The target is a DUF7661 domain-containing protein.

Target sequence: MRFDIYRRLQLDIEREAGQWAVYQSVAGKRVRAGEIVIPADVAEDELAAYLDDLYHEMARPGDSVTRVA

Starting nanobody, numbered sequentially along the chain: EVQLVESGGGLVQPGGSLTLSCAASGFTFSDSYMAWYRQAPGKKRELVAGILRSGKASYMDSVKGRFTISRDNAKNSVYLQMNSLRAEDTAVYYCATYRLSSDPEQPGQLTILWGQGTLVTVSS

Folding the sequences together gives this model.
Amino acid sequence: MRFDIYRRLQLDIEREAGQWAVYQSVAGKRVRAGEIVIPADVAEDELAAYLDDLYHEMARPGDSVTRVA
Amino acid sequence: EVQLVESGGGLVQPGGSLTLSCAASGFTFSDSYMAWYRQAPGKKRELVAGILRSGKASYMDSVKGRFTISRDNAKNSVYLQMNSLRAEDTAVYYCATYRLSSDPEQPGQLTILWGQGTLVTVSS
């Protein structure tokens, strides 16, 4: 799955061994996204809302987190 | 200046309860994701529970059903009610929030801000 954060960055989120694994694309490289931990009980259809809260400091009016793949 | 101050830790017997509190200042608390992490001796810090701006809570499996995270936006506070405590819950508990990194070489990355922690010891 790929999510677009406020049209400024993208995260890849995959289910790996029953856990959410979060990756960021930086200069064309896929890297583990810092210290982001998403509890396993967050459903796939709840991930966008969860990310919106984590990144909310950078949101502008009308910004949204969207799934793009 | 962002500050997170934990309190309420102590010594408790197995099966007992504690309520942890975290007072936040220096940021717009009502717009922020909040979480509790813990670090047991010799282990890495681990997420315990998180709470969205909406008040929706999420929990790691090890504490689900025993711990309840809540927030009071009027008091800029987040709480962790811990019930049915076990020896494995012994740790320093940290209140946490995510902030945008100020590192110009890591644009768009999040960093975690931590409080000083409060010690919970579960022992007979």

Every structure and outcome here is computed by a model rather than measured in an experiment.

## Candidate 1: L100K

Leu100, in the binder's CDR3, lies against target Met58 and makes a backbone hydrogen bond to Glu57. What does L100K do?

Prediction: The mutation is computed to be favorable, and this design becomes the template for further mutations. Lys100 keeps both contacts, so they do not explain the gain, though a positive charge may suit the neighborhood of the acidic Glu57.

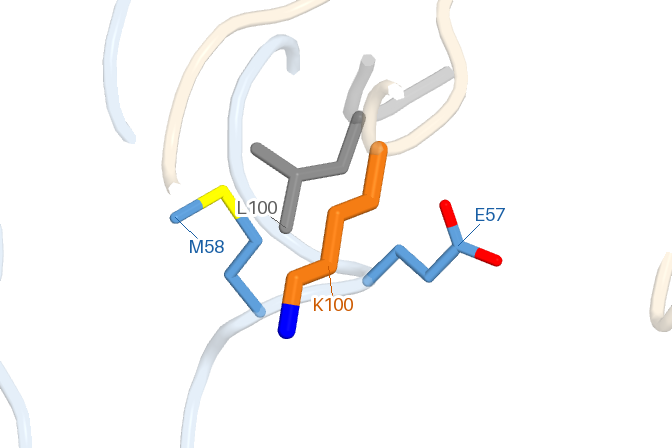
L100K, with the old side chain in gray, the new one in orange, and target Glu57 and Met58 in blue. Throughout, dashed lines are the polar contacts of just the one model drawn; the discussion ignores those that don't recur across predictions.

## Candidate 2: L52K

In CDR2, Leu52 rests on target Tyr50 and Asp53, both in a helix. How does a lysine fare here, in L52K?

Prediction: Binding is predicted to weaken greatly, so Leu52 stays. Lys52 touches the same residues without forming a salt bridge, while binder Arg53 loses its packing and backbone hydrogen bond to target Asp53. The lysine probably unsettles its neighbor.

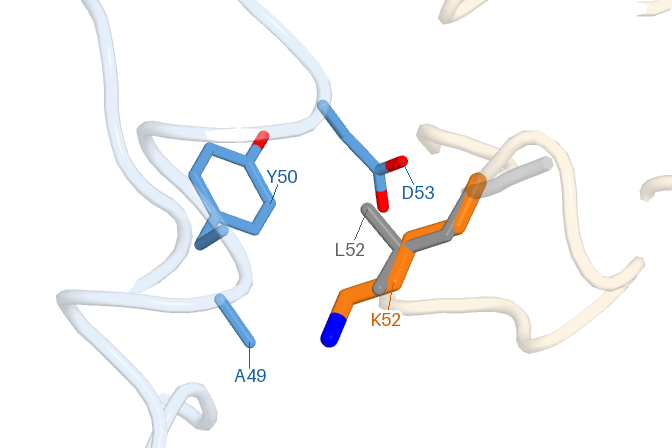
L52K beside target Ala49, Tyr50 and Asp53.

## Candidate 3: S58W

The small Ser58 of CDR2 touches Pro39 in a target loop. What happens when S58W puts a large ring there?

Prediction: The computed effect is neutral, and the template keeps serine. Trp58 spreads over target Pro39, Asp41, Val42, Glu46 and Tyr50. However, binder Tyr59 loses its backbone hydrogen bond to Asp41, binder Met60 leaves Pro39, and binder Asp61 comes near the like-charged Asp41. These costs may cancel the added packing.

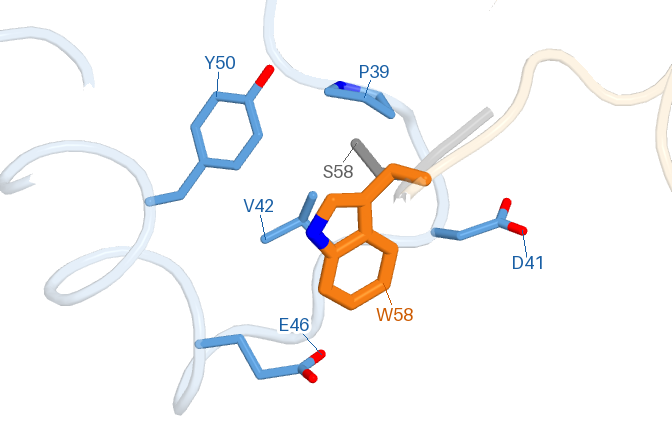
S58W with target Pro39, Asp41, Val42, Glu46 and Tyr50.

## Candidate 4: L110I

Leu110 of CDR3 sits against target Leu54 and Tyr55. Does moving the side chain's branch point with L110I matter?

Prediction: It makes no appreciable difference in silico, and leucine is retained. Ile110 meets the same residues, although binder Tyr98 slips off target Ile36. A hydrophobic side chain of equal size seems to serve equally well.

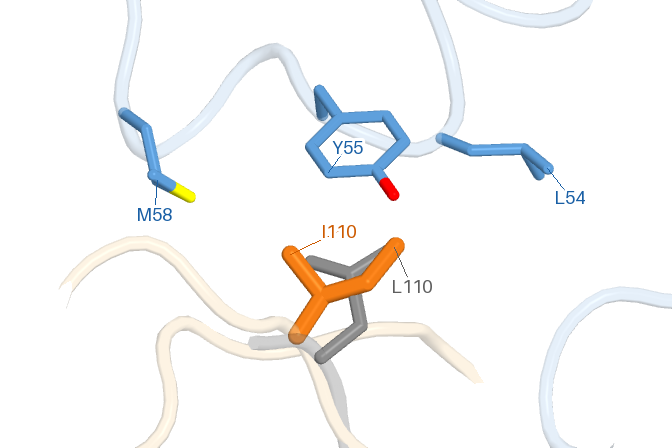
L110I near target Leu54, Tyr55 and Met58.

## Candidate 5: R53W

Arg53 in CDR2 forms salt bridges with target Asp52 and Asp53, and has both packing and hydrogen bonds with Asp53 and His56. What follows from R53W?

Prediction: A large predicted loss follows, and the mutation is dropped. Trp53 still touches Asp53 and His56 and hydrogen bonds to Asp53, but the salt bridges are gone. Binder Tyr33 also loses packing on target Tyr50 and Asp53, and binder Tyr59 its bond to Asp41. This acidic patch likely needs a positive partner.

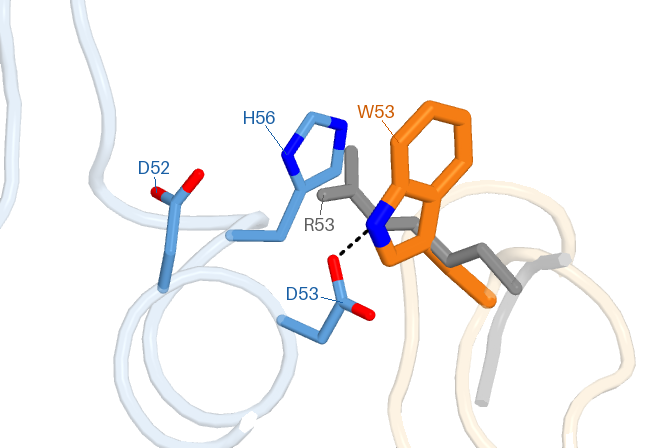
R53W facing target Asp52, Asp53 and His56.

## Candidate 6: L52F/Y98R/G108A

Binder Leu52 contacts target Tyr50 and Asp53. In CDR3, Tyr98 hydrogen bonds to the target backbone at Glu35 and Val37 and lies against Glu35, Ile36 and Leu54, while Gly108 grazes Leu9, Tyr55 and Met58. How does L52F/Y98R/G108A compare with the template?

Prediction: It underperforms by a wide margin in silico and is set aside. The binder cannot be placed reliably on the target, so there are no new contacts to interpret and no single mutation can be blamed.

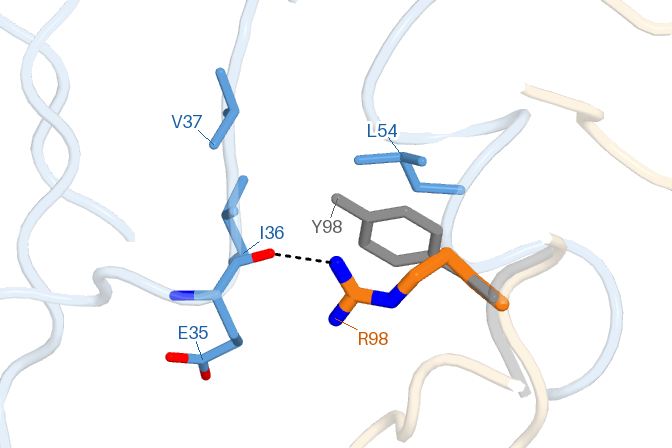
Y98R, one of the three mutations, with target Glu35, Ile36, Val37 and Leu54.

## Candidate 7: L110W

Binder Leu110 meets the helical target residues Leu54 and Tyr55. What does enlarging it with L110W do?

Prediction: The mutation is expected to hurt badly and is not kept. No dependable model of the complex emerges. Since isoleucine is tolerated here, a plausible inference is that tryptophan is too big for the space.

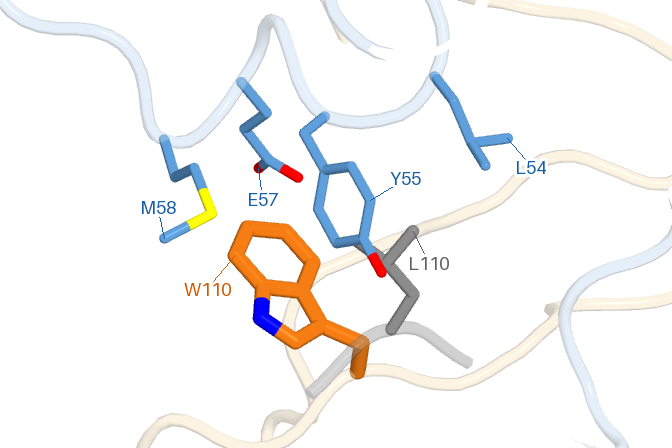
L110W with target Leu54, Tyr55, Glu57 and Met58.

## Candidate 8: L52N/R53N/S58F

In CDR2, Leu52 touches target Tyr50 and Asp53, Arg53 engages Asp52, Asp53 and His56, and Ser58 meets Pro39. What is the combined effect of L52N/R53N/S58F?

Prediction: The set is computed to be unfavorable, and the template stands. Asn52 touches and hydrogen bonds to target Asp53, and Phe58 reaches Val42 and Tyr50, but Asn53 only brushes Asp53 and His56. Binder Tyr98 also loses packing on target Glu35 and Ile36. The missing salt bridges are a likely cause, as with R53W, though this candidate does not isolate them.

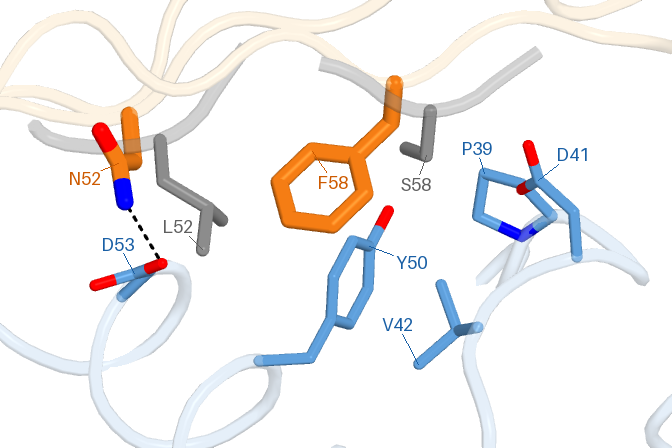
S58F and L52N with target Pro39, Asp41, Val42, Tyr50 and Asp53.

## Candidate 9: Y98R

Binder Tyr98 spans the target's Glu35 to Val37 loop and the helical Leu54. What does Y98R do on its own?

Prediction: Predicted binding is about the same, so tyrosine remains. Arg98 leaves the loop, touching Leu54 and hydrogen bonding to its backbone. Other contacts shift both ways: binder Asp61 gains a hydrogen bond to target Gln19, for example, while binder Asp31 leaves His56. Y98R alone therefore does not account for the predicted loss in candidate 6.

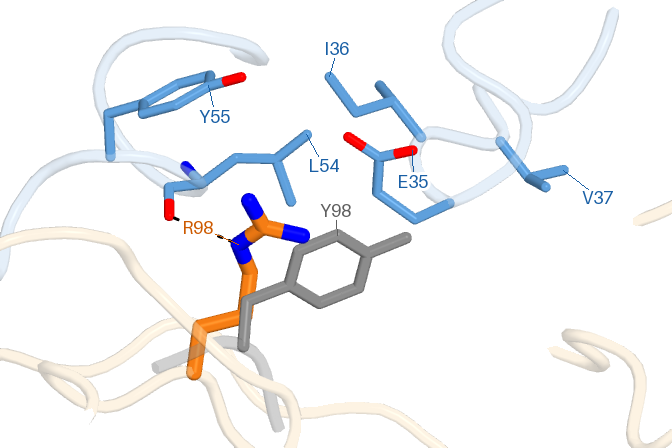
Y98R among target Glu35, Ile36, Val37, Leu54 and Tyr55.

## Candidate 10: R99T

Arg99 of CDR3 lies along target Glu57 and forms a salt bridge with it. How does removing the charge with R99T play out?

Prediction: The mutation is expected neither to help nor to hurt, and is not carried forward. Thr99 hydrogen bonds to Glu57, which may be enough to replace the salt bridge.

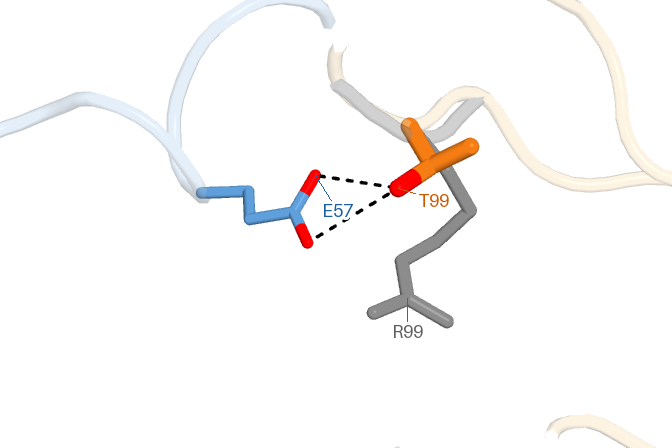
R99T next to target Glu57.

## Candidate 11: Y98N

The ring of binder Tyr98 covers target Glu35, Ile36 and Leu54. What comes of the smaller, polar side chain in Y98N?

Prediction: The candidate ties with the template in silico and does not replace it. Asn98 makes only a hydrogen bond to the Leu54 backbone, while binder Met60 gains contact with target Val37 and binder Asp31 leaves His56. The ring appears dispensable.

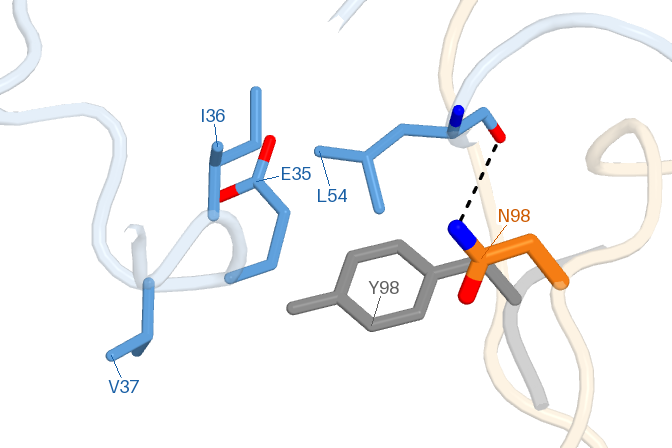
Y98N with target Glu35, Ile36, Val37 and Leu54.

## Candidate 12: Y98I

Binder Tyr98 also hydrogen bonds to the backbone of target Glu35 and Val37. What if Y98I makes the side chain purely hydrophobic?

Prediction: Again there is little computed change, and the template is kept. Ile98 hardly reaches target Leu54. Together with the arginine and asparagine variants, this suggests that tyrosine's many contacts bring little net benefit.

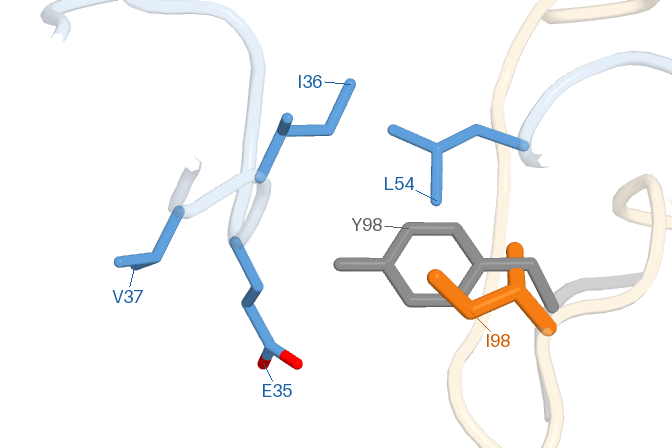
Y98I with target Glu35, Ile36, Val37 and Leu54.

## Candidate 13: G108M

Gly108 in CDR3 makes only glancing contact with target Leu9, Tyr55 and Met58. What happens when G108M gives it a side chain?

Prediction: G108M is predicted to strengthen binding and joins L100K in the template. Met108 nestles against target Ile5, Arg8 and Leu9 on the strands and the helical Tyr55 and Met58, although binder Tyr98 loses touch with target Ile36. The flexible methionine probably fills a largely hydrophobic hollow that glycine leaves empty.

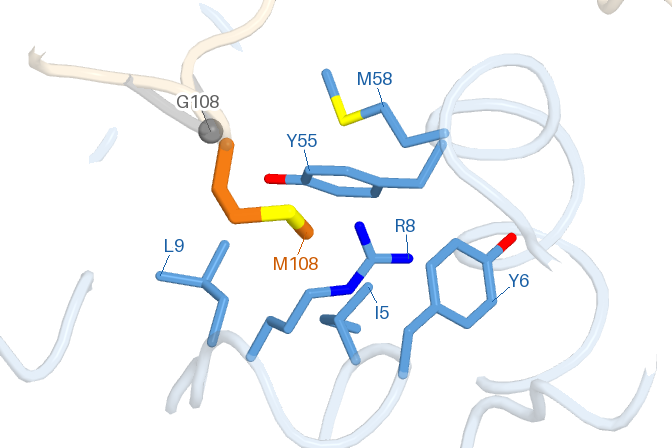
G108M among target Ile5, Tyr6, Arg8, Leu9, Tyr55 and Met58.

## Candidate 14: Y98K/E105S/T111I

Binder Tyr98 now touches target Glu35 and Leu54 and hydrogen bonds to the Glu35 backbone. Glu105 and Thr111, also in CDR3, have no consistent target contact. How does Y98K/E105S/T111I fare?

Prediction: The result is a predicted loss, leaving the template unchanged. Lys98 keeps the backbone bond and the Leu54 contact, Ser105 and Ile111 find no stable partner, and binder Leu110 loses contact with target Ile36. These small shifts do not clearly explain the outcome.

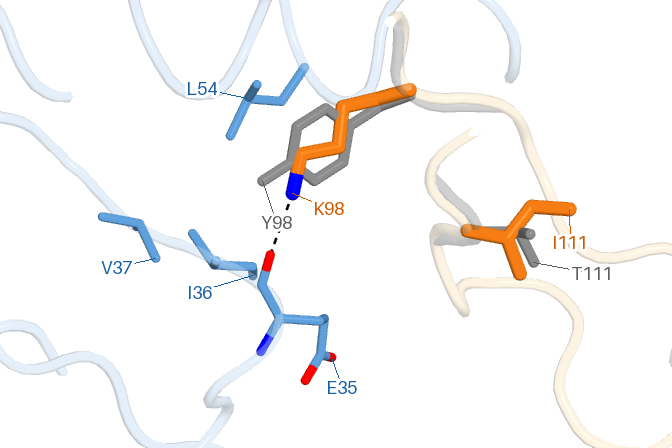
Y98K and T111I with target Glu35, Ile36, Val37 and Leu54.

## Candidate 15: Y98K/T111I/I112T

In CDR3, Ile112 just skims target Glu35, Tyr98 contacts Glu35 and Leu54, and Thr111 has no lasting partner. What does Y98K/T111I/I112T bring?

Prediction: It outperforms the template in silico, and all three mutations are carried forward. Lys98 bonds to the Glu35 backbone and adds a salt bridge to that residue, Thr112 makes backbone and side-chain hydrogen bonds to it, and Ile111 brushes it. Binder Asp61 also gains a hydrogen bond to target Gln19. The polar network around Glu35 is the likely reason. Candidate 14 differs at both 105 and 112, so I112T cannot take sole credit.

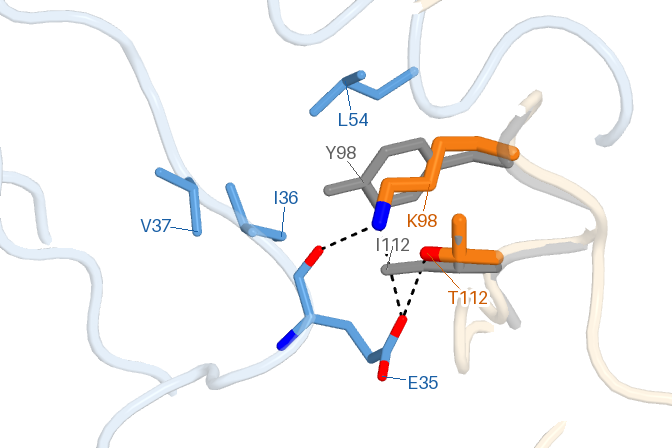
Y98K and I112T with target Glu35, Ile36, Val37 and Leu54.

## Candidate 16: Y33F

Tyr33 of CDR1 rests on target Tyr50, Asp53 and Leu54 and hydrogen bonds to Tyr50. Does removing its hydroxyl with Y33F matter?

Prediction: The effect is computed to be neutral, and tyrosine stays. Phe33 loses the hydrogen bond but keeps the packing, so the hydroxyl seems to add little.

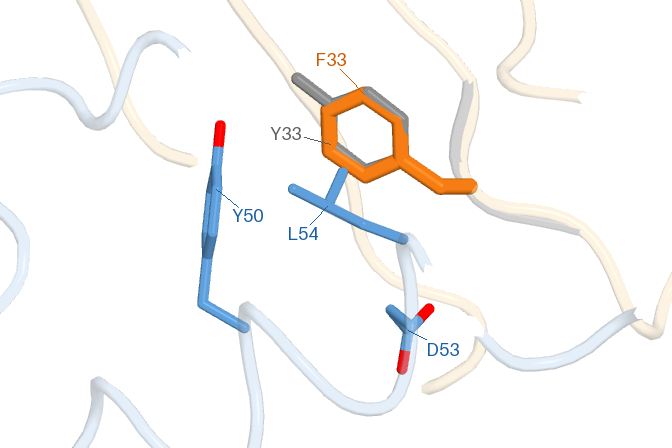
Y33F against target Tyr50, Asp53 and Leu54.

## What the predictions favor

The best design is candidate 15, which carries Y98K/L100K/G108M/T111I/I112T. It is predicted to bind far better than the starting nanobody, and its interface is modelled with confidence.

Final sequence: EVQLVESGGGLVQPGGSLTLSCAASGFTFSDSYMAWYRQAPGKKRELVAGILRSGKASYMDSVKGRFTISRDNAKNSVYLQMNSLRAEDTAVYYCATKRKSSDPEQPMQLITLWGQGTLVTVSS

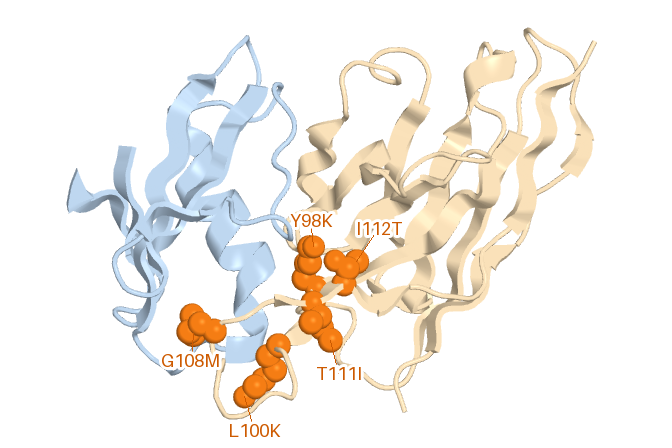
The final complex, with the target in pale blue, the binder in pale orange and the mutated side chains as orange spheres.

The predicted gains all lie in CDR3. They favor methionine at binder position 108, reaching the hydrophobic patch around target Ile5, Leu9, Tyr55 and Met58, and lysine at 100, near target Glu57. They also favor Lys98 and Thr112, introduced together with Ile111, as polar partners for target Glu35.

Elsewhere, the predictions favor keeping the positive binder Arg53 opposite target Asp52 and Asp53, leucine at 52 against target Tyr50, and a medium-sized aliphatic residue at 110 against target Leu54 and Tyr55. Binder position 33 accepts tyrosine or phenylalanine, and 58, 98 and 99 tolerate the single mutations tried.

The changes to avoid, according to the predictions, are removing the binder's Arg53, putting lysine at 52 and placing a residue as bulky as tryptophan at 110.